User: What surface does this nanobody cover on its target, a cupin type-2 domain-containing protein from candidate division NC10?

Target: MIIHTSAIEGYEPPLPRKGILKYLVDPEKTGAKSFVMGFTSIEPGTGTVLAQHPEEEAYYLLRGRARAMVGGEVKEVGPGTVIFIPSNARHQIDSLGPEPLEFVWTTSPQPKRLAPKENWKKIPPA

Starting nanobody: DVQLVESGGGLVQPGGSLRLSCAASESISRVFFMAWYRQGPGEQRELVAVIYSGGTTNYADSVKGRFTISRDNAKNMVYLLMSNLRPEDTAVYYCNRGGDEPWGQGTQVTVSS

Here is the predicted structure of the unmutated complex.
Amino acid sequence: MIIHTSAIEGYEPPLPRKGILKYLVDPEKTGAKSFVMGFTSIEPGTGTVLAQHPEEEAYYLLRGRARAMVGGEVKEVGPGTVIFIPSNARHQIDSLGPEPLEFVWTTSPQPKRLAPKENWKKIPPA
Amino acid sequence: DVQLVESGGGLVQPGGSLRLSCAASESISRVFFMAWYRQGPGEQRELVAVIYSGGTTNYADSVKGRFTISRDNAKNMVYLLMSNLRPEDTAVYYCNRGGDEPWGQGTQVTVSS
């Protein structure tokens, strides 16, 4: 499957994060069996909740400035940065602005359930 | 590690005001955000207000224009000023730093005639 991200449905997560999440590679859309890949945009001045999960995760930053925490290490970073999140490492990321923070992320293995997005506002494809 | 203690709740008539306080045992200047949540009888806990480290604030639609979140980093305090209270605002209110951090005891707000 070869698809532009503008053709992929997005979601608006609830506060404290403001922005957009898109599942790019997942079992439903692509039939992938080993990993999930997503795209996230976070409005300046907002950020994620603290997260922790058994799946390994990595981010690649595309745009914007971020303050990121992984396993207690905190660093300000920008585009071209790779962030590796080991299994069960606590992690959190803020969008520092002035541009939105944009990054792709991947998790492996696939979580048993991708999170209950049913209550999130859907953003139709372009 | 960080302990968060809520206070300032009480019984108030509709249209009334209250200021809730959240005292942190350690510095809050370096946290990513602070937030107020509430849980009404038989309801799930919901976020009502958030203040981020840079000073940006956001609110649930149900409280916009009536509630104001603020922080005082020097005192390690977070506040929720609640105005024009309604019976629907009746809940236990909690402050939290997000994520998997333990919830405190909360402070009860009751809006009743």

Expert: It covers the target's strands around G45 to G47, R67 to M69 and Q92 to D94, plus loops carrying L15, P16 and V49. Numbering is sequential along each chain, not an antibody scheme. All structures and all gains or losses in binding are computed, not measured.

User: What happens with F to W at position 32, V to I at 50 and Y to D at 59?

Expert: The mutant is predicted to bind much more weakly than the start, with no reliable pose. In CDR1, F32 lies against target R67, M69 and Q92 to D94; the other two hardly make contact. Tryptophan may be too bulky, but no mutation is isolated.

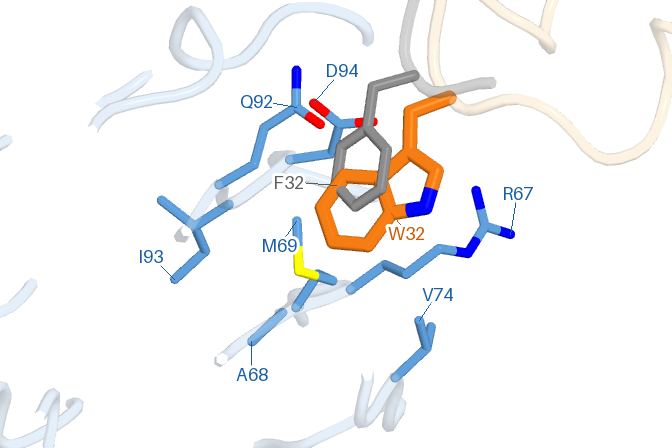
F to W at 32 near target R67, M69 and Q92, with the old side chain gray, the new orange and the target blue. Only one of the repeated predictions is pictured each time, with dashes for its possible hydrogen bonds; the text counts only contacts that most of the models share.

User: And F to Y at position 33, N to F at 58 and G to L at 99?

Expert: This is computed to be very unfavorable, leaving no credible complex. F33 rests on target P16 and V49, a nonpolar patch that may not suit a hydroxyl, though the added bulk at 58 or 99 could also matter.

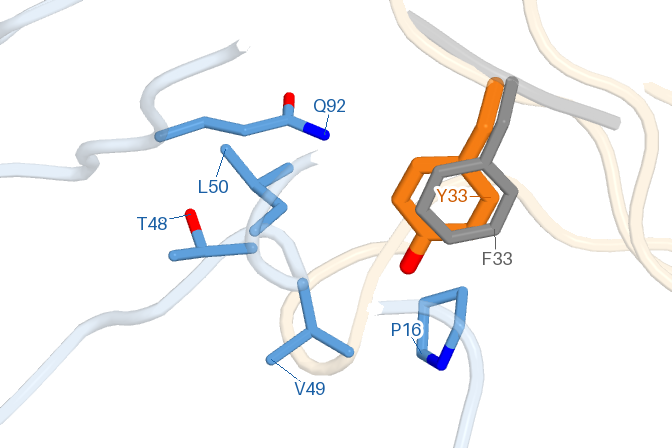
F to Y at 33 near target P16 and V49.

User: What about Y to F at position 52, S to L at 53 and N to L at 58?

Expert: This CDR2 mutant is predicted to bind more tightly and becomes the incumbent. F52 gives up a hydrogen bond to target P16's backbone but adds G47 to its contacts with P16, G45 and T46. L53 packs against target R67 instead of hydrogen-bonding, and L58 extends from target L15 to P16 and K18. Binder T56 gains a hydrogen bond to target G45's backbone. Broader nonpolar contact plausibly outweighs the lost bonds.

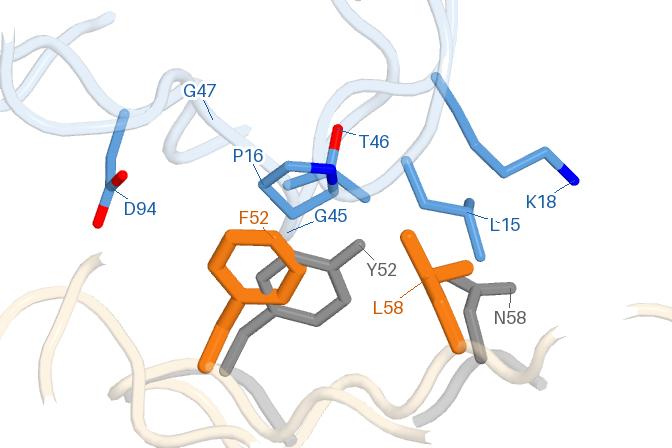
Y to F at 52 and N to L at 58 near target L15, P16, K18 and G47.

User: E to D at position 101?

Expert: It is computed to be unfavorable. In CDR3, E101 has no lasting contact and aspartate only grazes target R90, so contacts leave the loss unexplained.

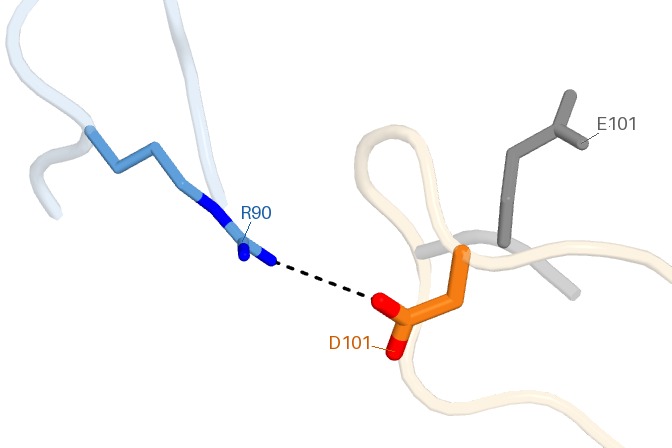
E to D at 101 near target R90.

User: G to L at position 98?

Expert: Binding is predicted to be far weaker, and the pose becomes uncertain. G98 forms a backbone-to-backbone hydrogen bond with target L50, a close approach that probably leaves no room for a side chain.

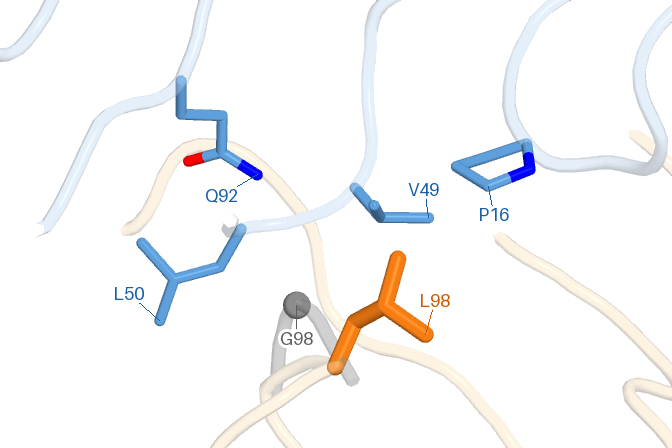
G to L at 98 near target V49, L50 and Q92.

User: F to Y at position 52, L to F at 53, G to D at 99 and E to D at 101?

Expert: Together they are computed to be strongly unfavorable. Y52 regains its bond to target P16, F53 reaches target D94, and the aspartates contribute little contact. But the pose shifts: F32 leaves target R67, and L58 leaves target L15 and P16.

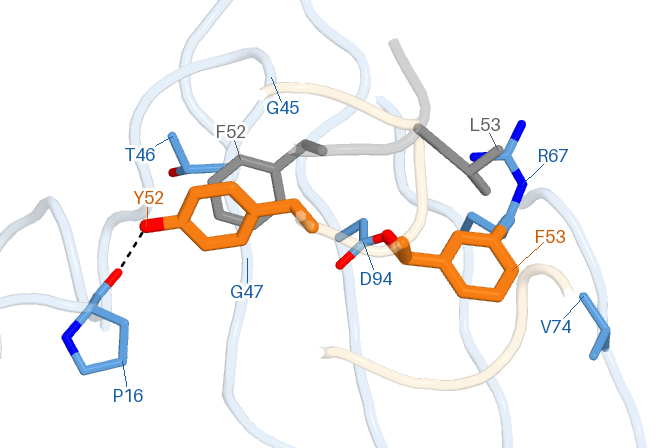
F to Y at 52 and L to F at 53 near target P16, R67 and D94.

User: F to H at position 33, Y to W at 59 and D to E at 100?

Expert: The mutant is predicted to bind much more weakly. H33 trades packing on target P16 and V49 for a hydrogen bond to Q92. W59 still just brushes target L15, while E100 keeps the salt bridge to target R90 and adds L50. The lost packing is the likeliest cause.

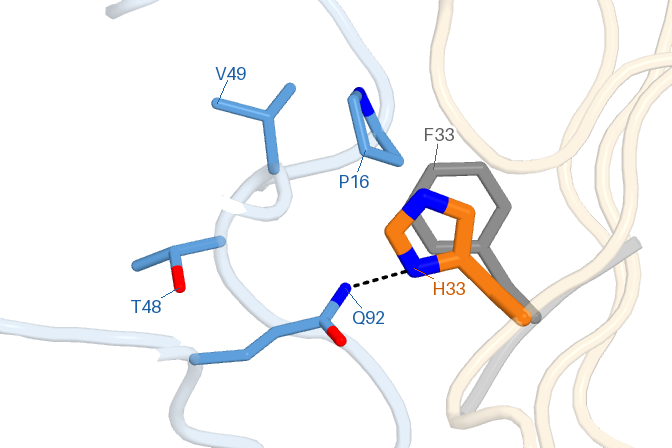
F to H at 33 near target P16, V49 and Q92.

User: F to Y at position 33, F to I at 52, L to R at 53 and T to V at 56?

Expert: This set is computed to be very unfavorable, with no dependable pose. It alters both rings flanking target P16, puts a positive charge by target R67 and removes the hydroxyl near target G45. Any could contribute.

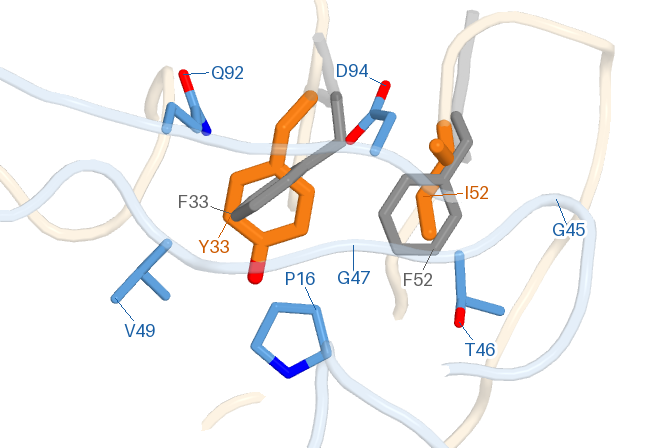
F to I at 52 and F to Y at 33, overlaid on the earlier pose, near target P16, G47 and V49.

User: T to R at position 56, T to I at 57, D to G at 100 and E to D at 101?

Expert: The combination is computed to be favorable, and all four carry forward. Where T56 meets only target G45, R56 forms a salt bridge with E43, hydrogen-bonds to P44's backbone and lies along G45 and T46. That reach may offset position 100's lost salt bridge with target R90, though it is not tested alone. I57 and D101 make no stable contact, and target P16 passes from binder L58 to L47.

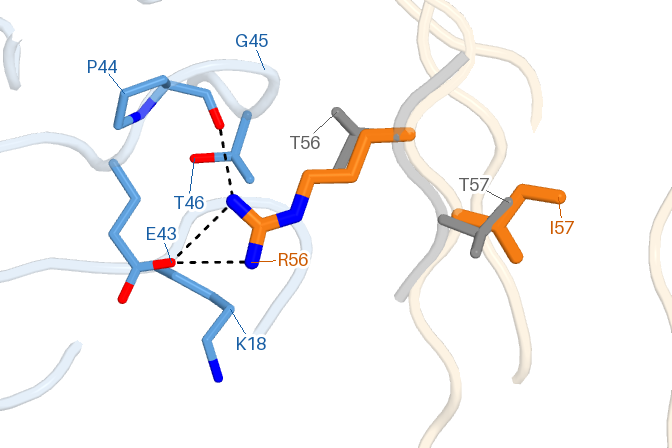
T to R at 56 and T to I at 57 near target E43, P44 and G45.

User: F to Y at position 33, R to L at 56 and G to K at 98?

Expert: Far weaker binding is predicted, without a trustworthy pose. Leucine cannot pair with target E43, lysine may crowd the approach to target L50, and tyrosine again brings a hydroxyl near target P16.

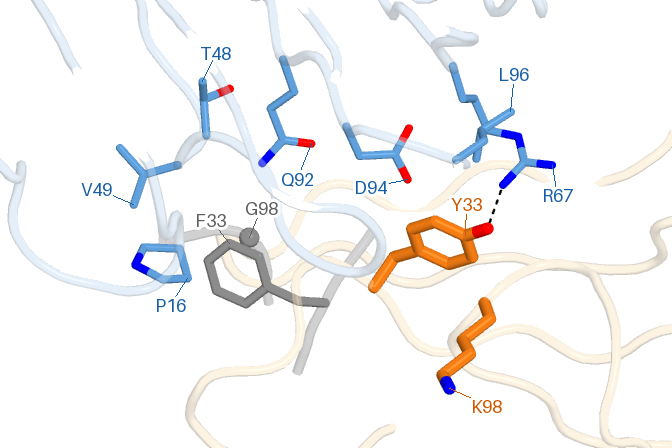
F to Y at 33 and G to K at 98 near target P16, V49 and Q92.

User: F to S at position 33?

Expert: It is predicted to bind more weakly. Serine loses target P16 and V49 and scarcely reaches Q92. A new backbone hydrogen bond from D101 to target R90 apparently cannot replace the ring's packing.

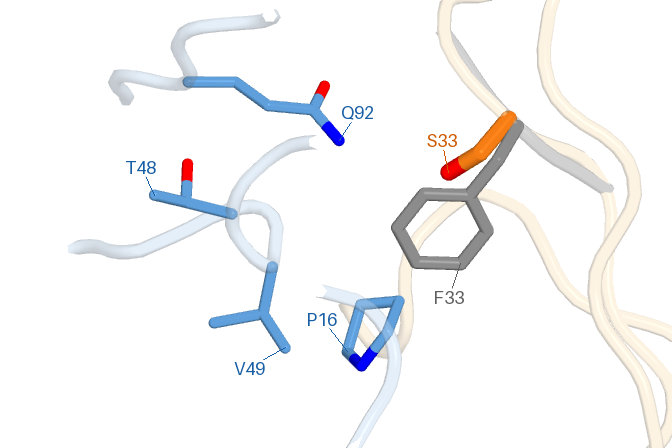
F to S at 33 near target P16, V49 and Q92.

User: F to L at position 32, L to A at 53, Y to N at 59 and G to A at 100?

Expert: These are computed to be highly unfavorable, and no convincing pose emerges. Positions 59 and 100 are peripheral, but F32, now also touching target V74, and L53 both cover target R67. Shrinking them may leave that surface exposed.

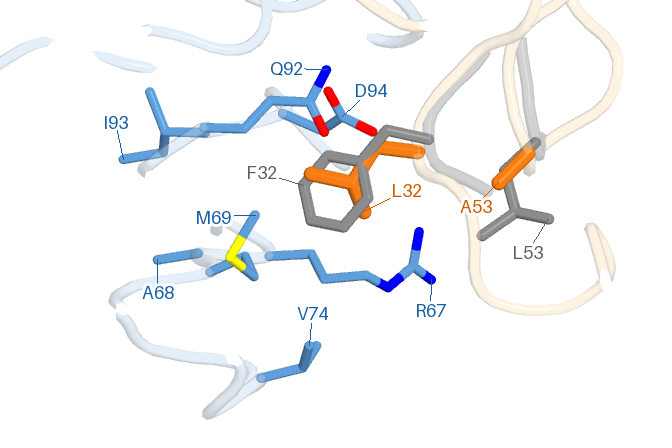
F to L at 32 and L to A at 53 near target R67, M69 and V74.

User: F to Y at position 32, L to Y at 53, L to Q at 58 and G to E at 99?

Expert: The mutant is predicted to bind far more weakly, with its placement unresolved. Three nonpolar side chains, against target M69, R67 and L15 respectively, gain polar groups that may be costly to bury.

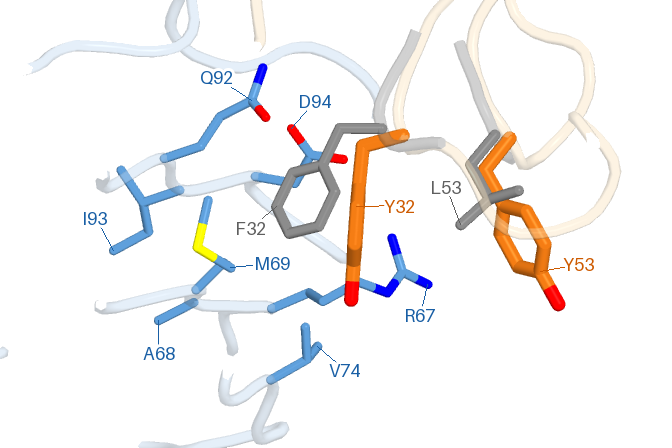
F to Y at 32 and L to Y at 53, overlaid on the earlier pose, near target R67, M69 and D94.

User: F to I at position 32, V to K at 50, L to R at 53 and G to L at 99?

Expert: Much weaker binding is predicted, with no settled pose. Position 32 loses its flat ring, lysine replaces a valine resting on target P16, and arginine may repel target R67.

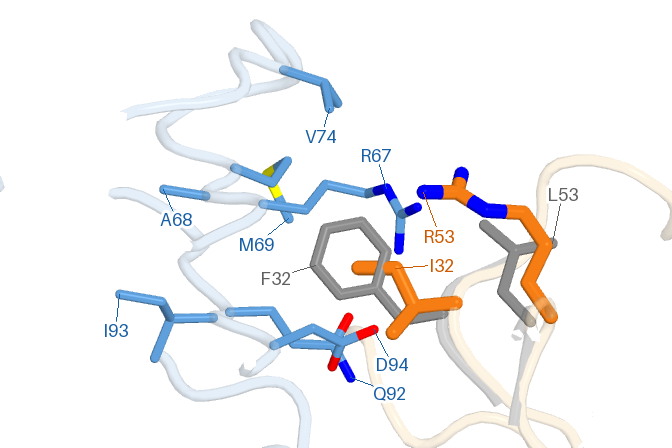
F to I at 32 and L to R at 53, overlaid on the earlier pose, near target R67 and M69.

User: R to S at position 30?

Expert: It is computed to be about neutral, so the incumbent stays. Neither CDR1 side chain holds a contact with the target.

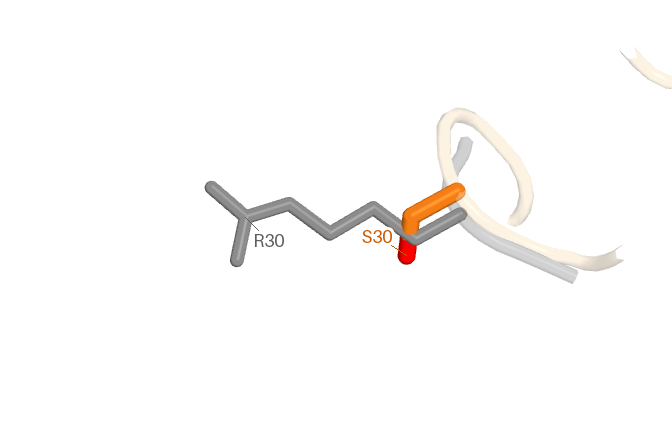
R to S at 30, with no target residue close enough to draw.

User: V to I at position 31?

Expert: This mutant is predicted to bind more tightly and becomes the incumbent. Neither residue consistently touches the target, but binder D1 gains a salt bridge with target R90. Any effect is presumably indirect.

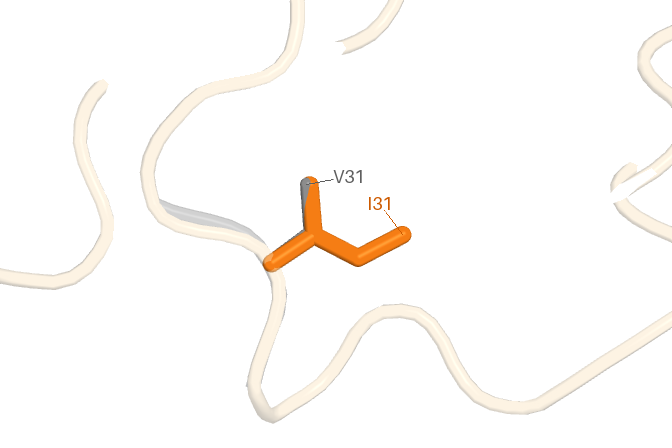
V to I at 31, with no target residue close enough to draw.

User: F to Q at position 32, F to L at 33, Y to V at 59 and G to F at 98?

Expert: They are computed to be very unfavorable, yielding no reliable complex. CDR1 loses the rings covering target M69 and P16, while a new ring may obstruct the backbone bond to target L50.

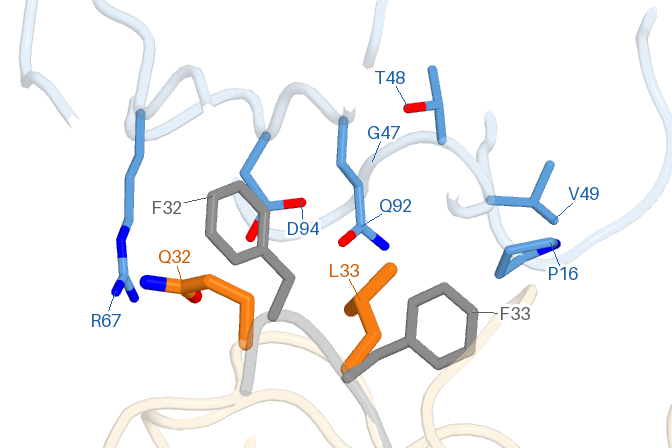
F to Q at 32 and F to L at 33, overlaid on the earlier pose, near target P16, V49 and R67.

User: F to L at position 52, R to S at 97 and G to E at 98?

Expert: Binding is predicted to be much weaker, and the pose is uncertain. Leucine may cover target G45 to G47 less well, and R97 only skims target Q92. Losing G98 could suffice, as it does with leucine there.

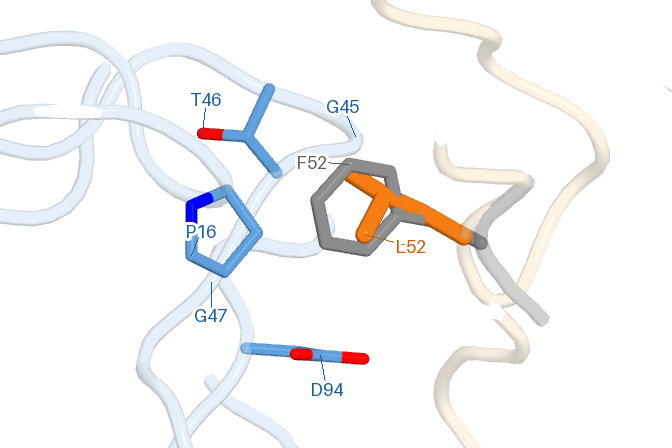
F to L at 52, overlaid on the earlier pose, near target P16 and G45 to G47.

User: Which design is best overall?

Expert: The incumbent carrying I31, F52, L53, R56, I57, L58, G100 and D101. It is predicted to bind much more tightly than the start, with a confidently modelled interface.

Final nanobody: DVQLVESGGGLVQPGGSLRLSCAASESISRIFFMAWYRQGPGEQRELVAVIFLGGRILYADSVKGRFTISRDNAKNMVYLLMSNLRPEDTAVYYCNRGGGDPWGQGTQVTVSS

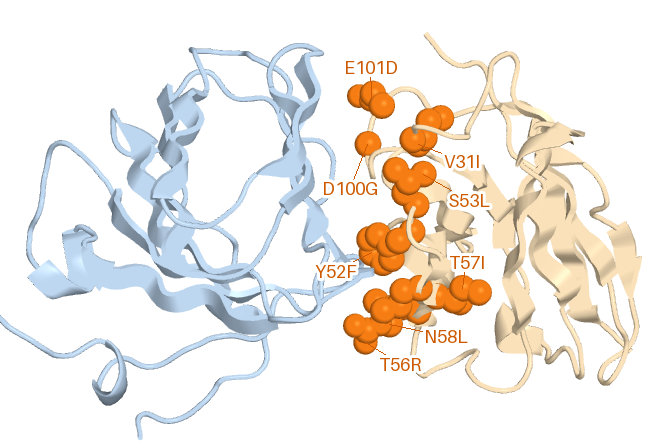
The final complex, with the target pale blue, the binder pale orange and changed side chains as orange spheres.

User: What does this target want from a binder?

Expert: The predictions favor phenylalanine at 32 over target R67, M69 and Q92 to D94, at 33 on P16 and V49, and at 52 along G45 to G47. They favor leucine at 53 against target R67 and at 58 against L15 and K18, arginine at 56 for E43, and glycine at 98 beside L50. Avoid adding a side chain at 98, replacing the CDR1 rings or putting positive charge near target R67. Among these positions, only 33 and 98 are tested singly, so the other preferences are less certain.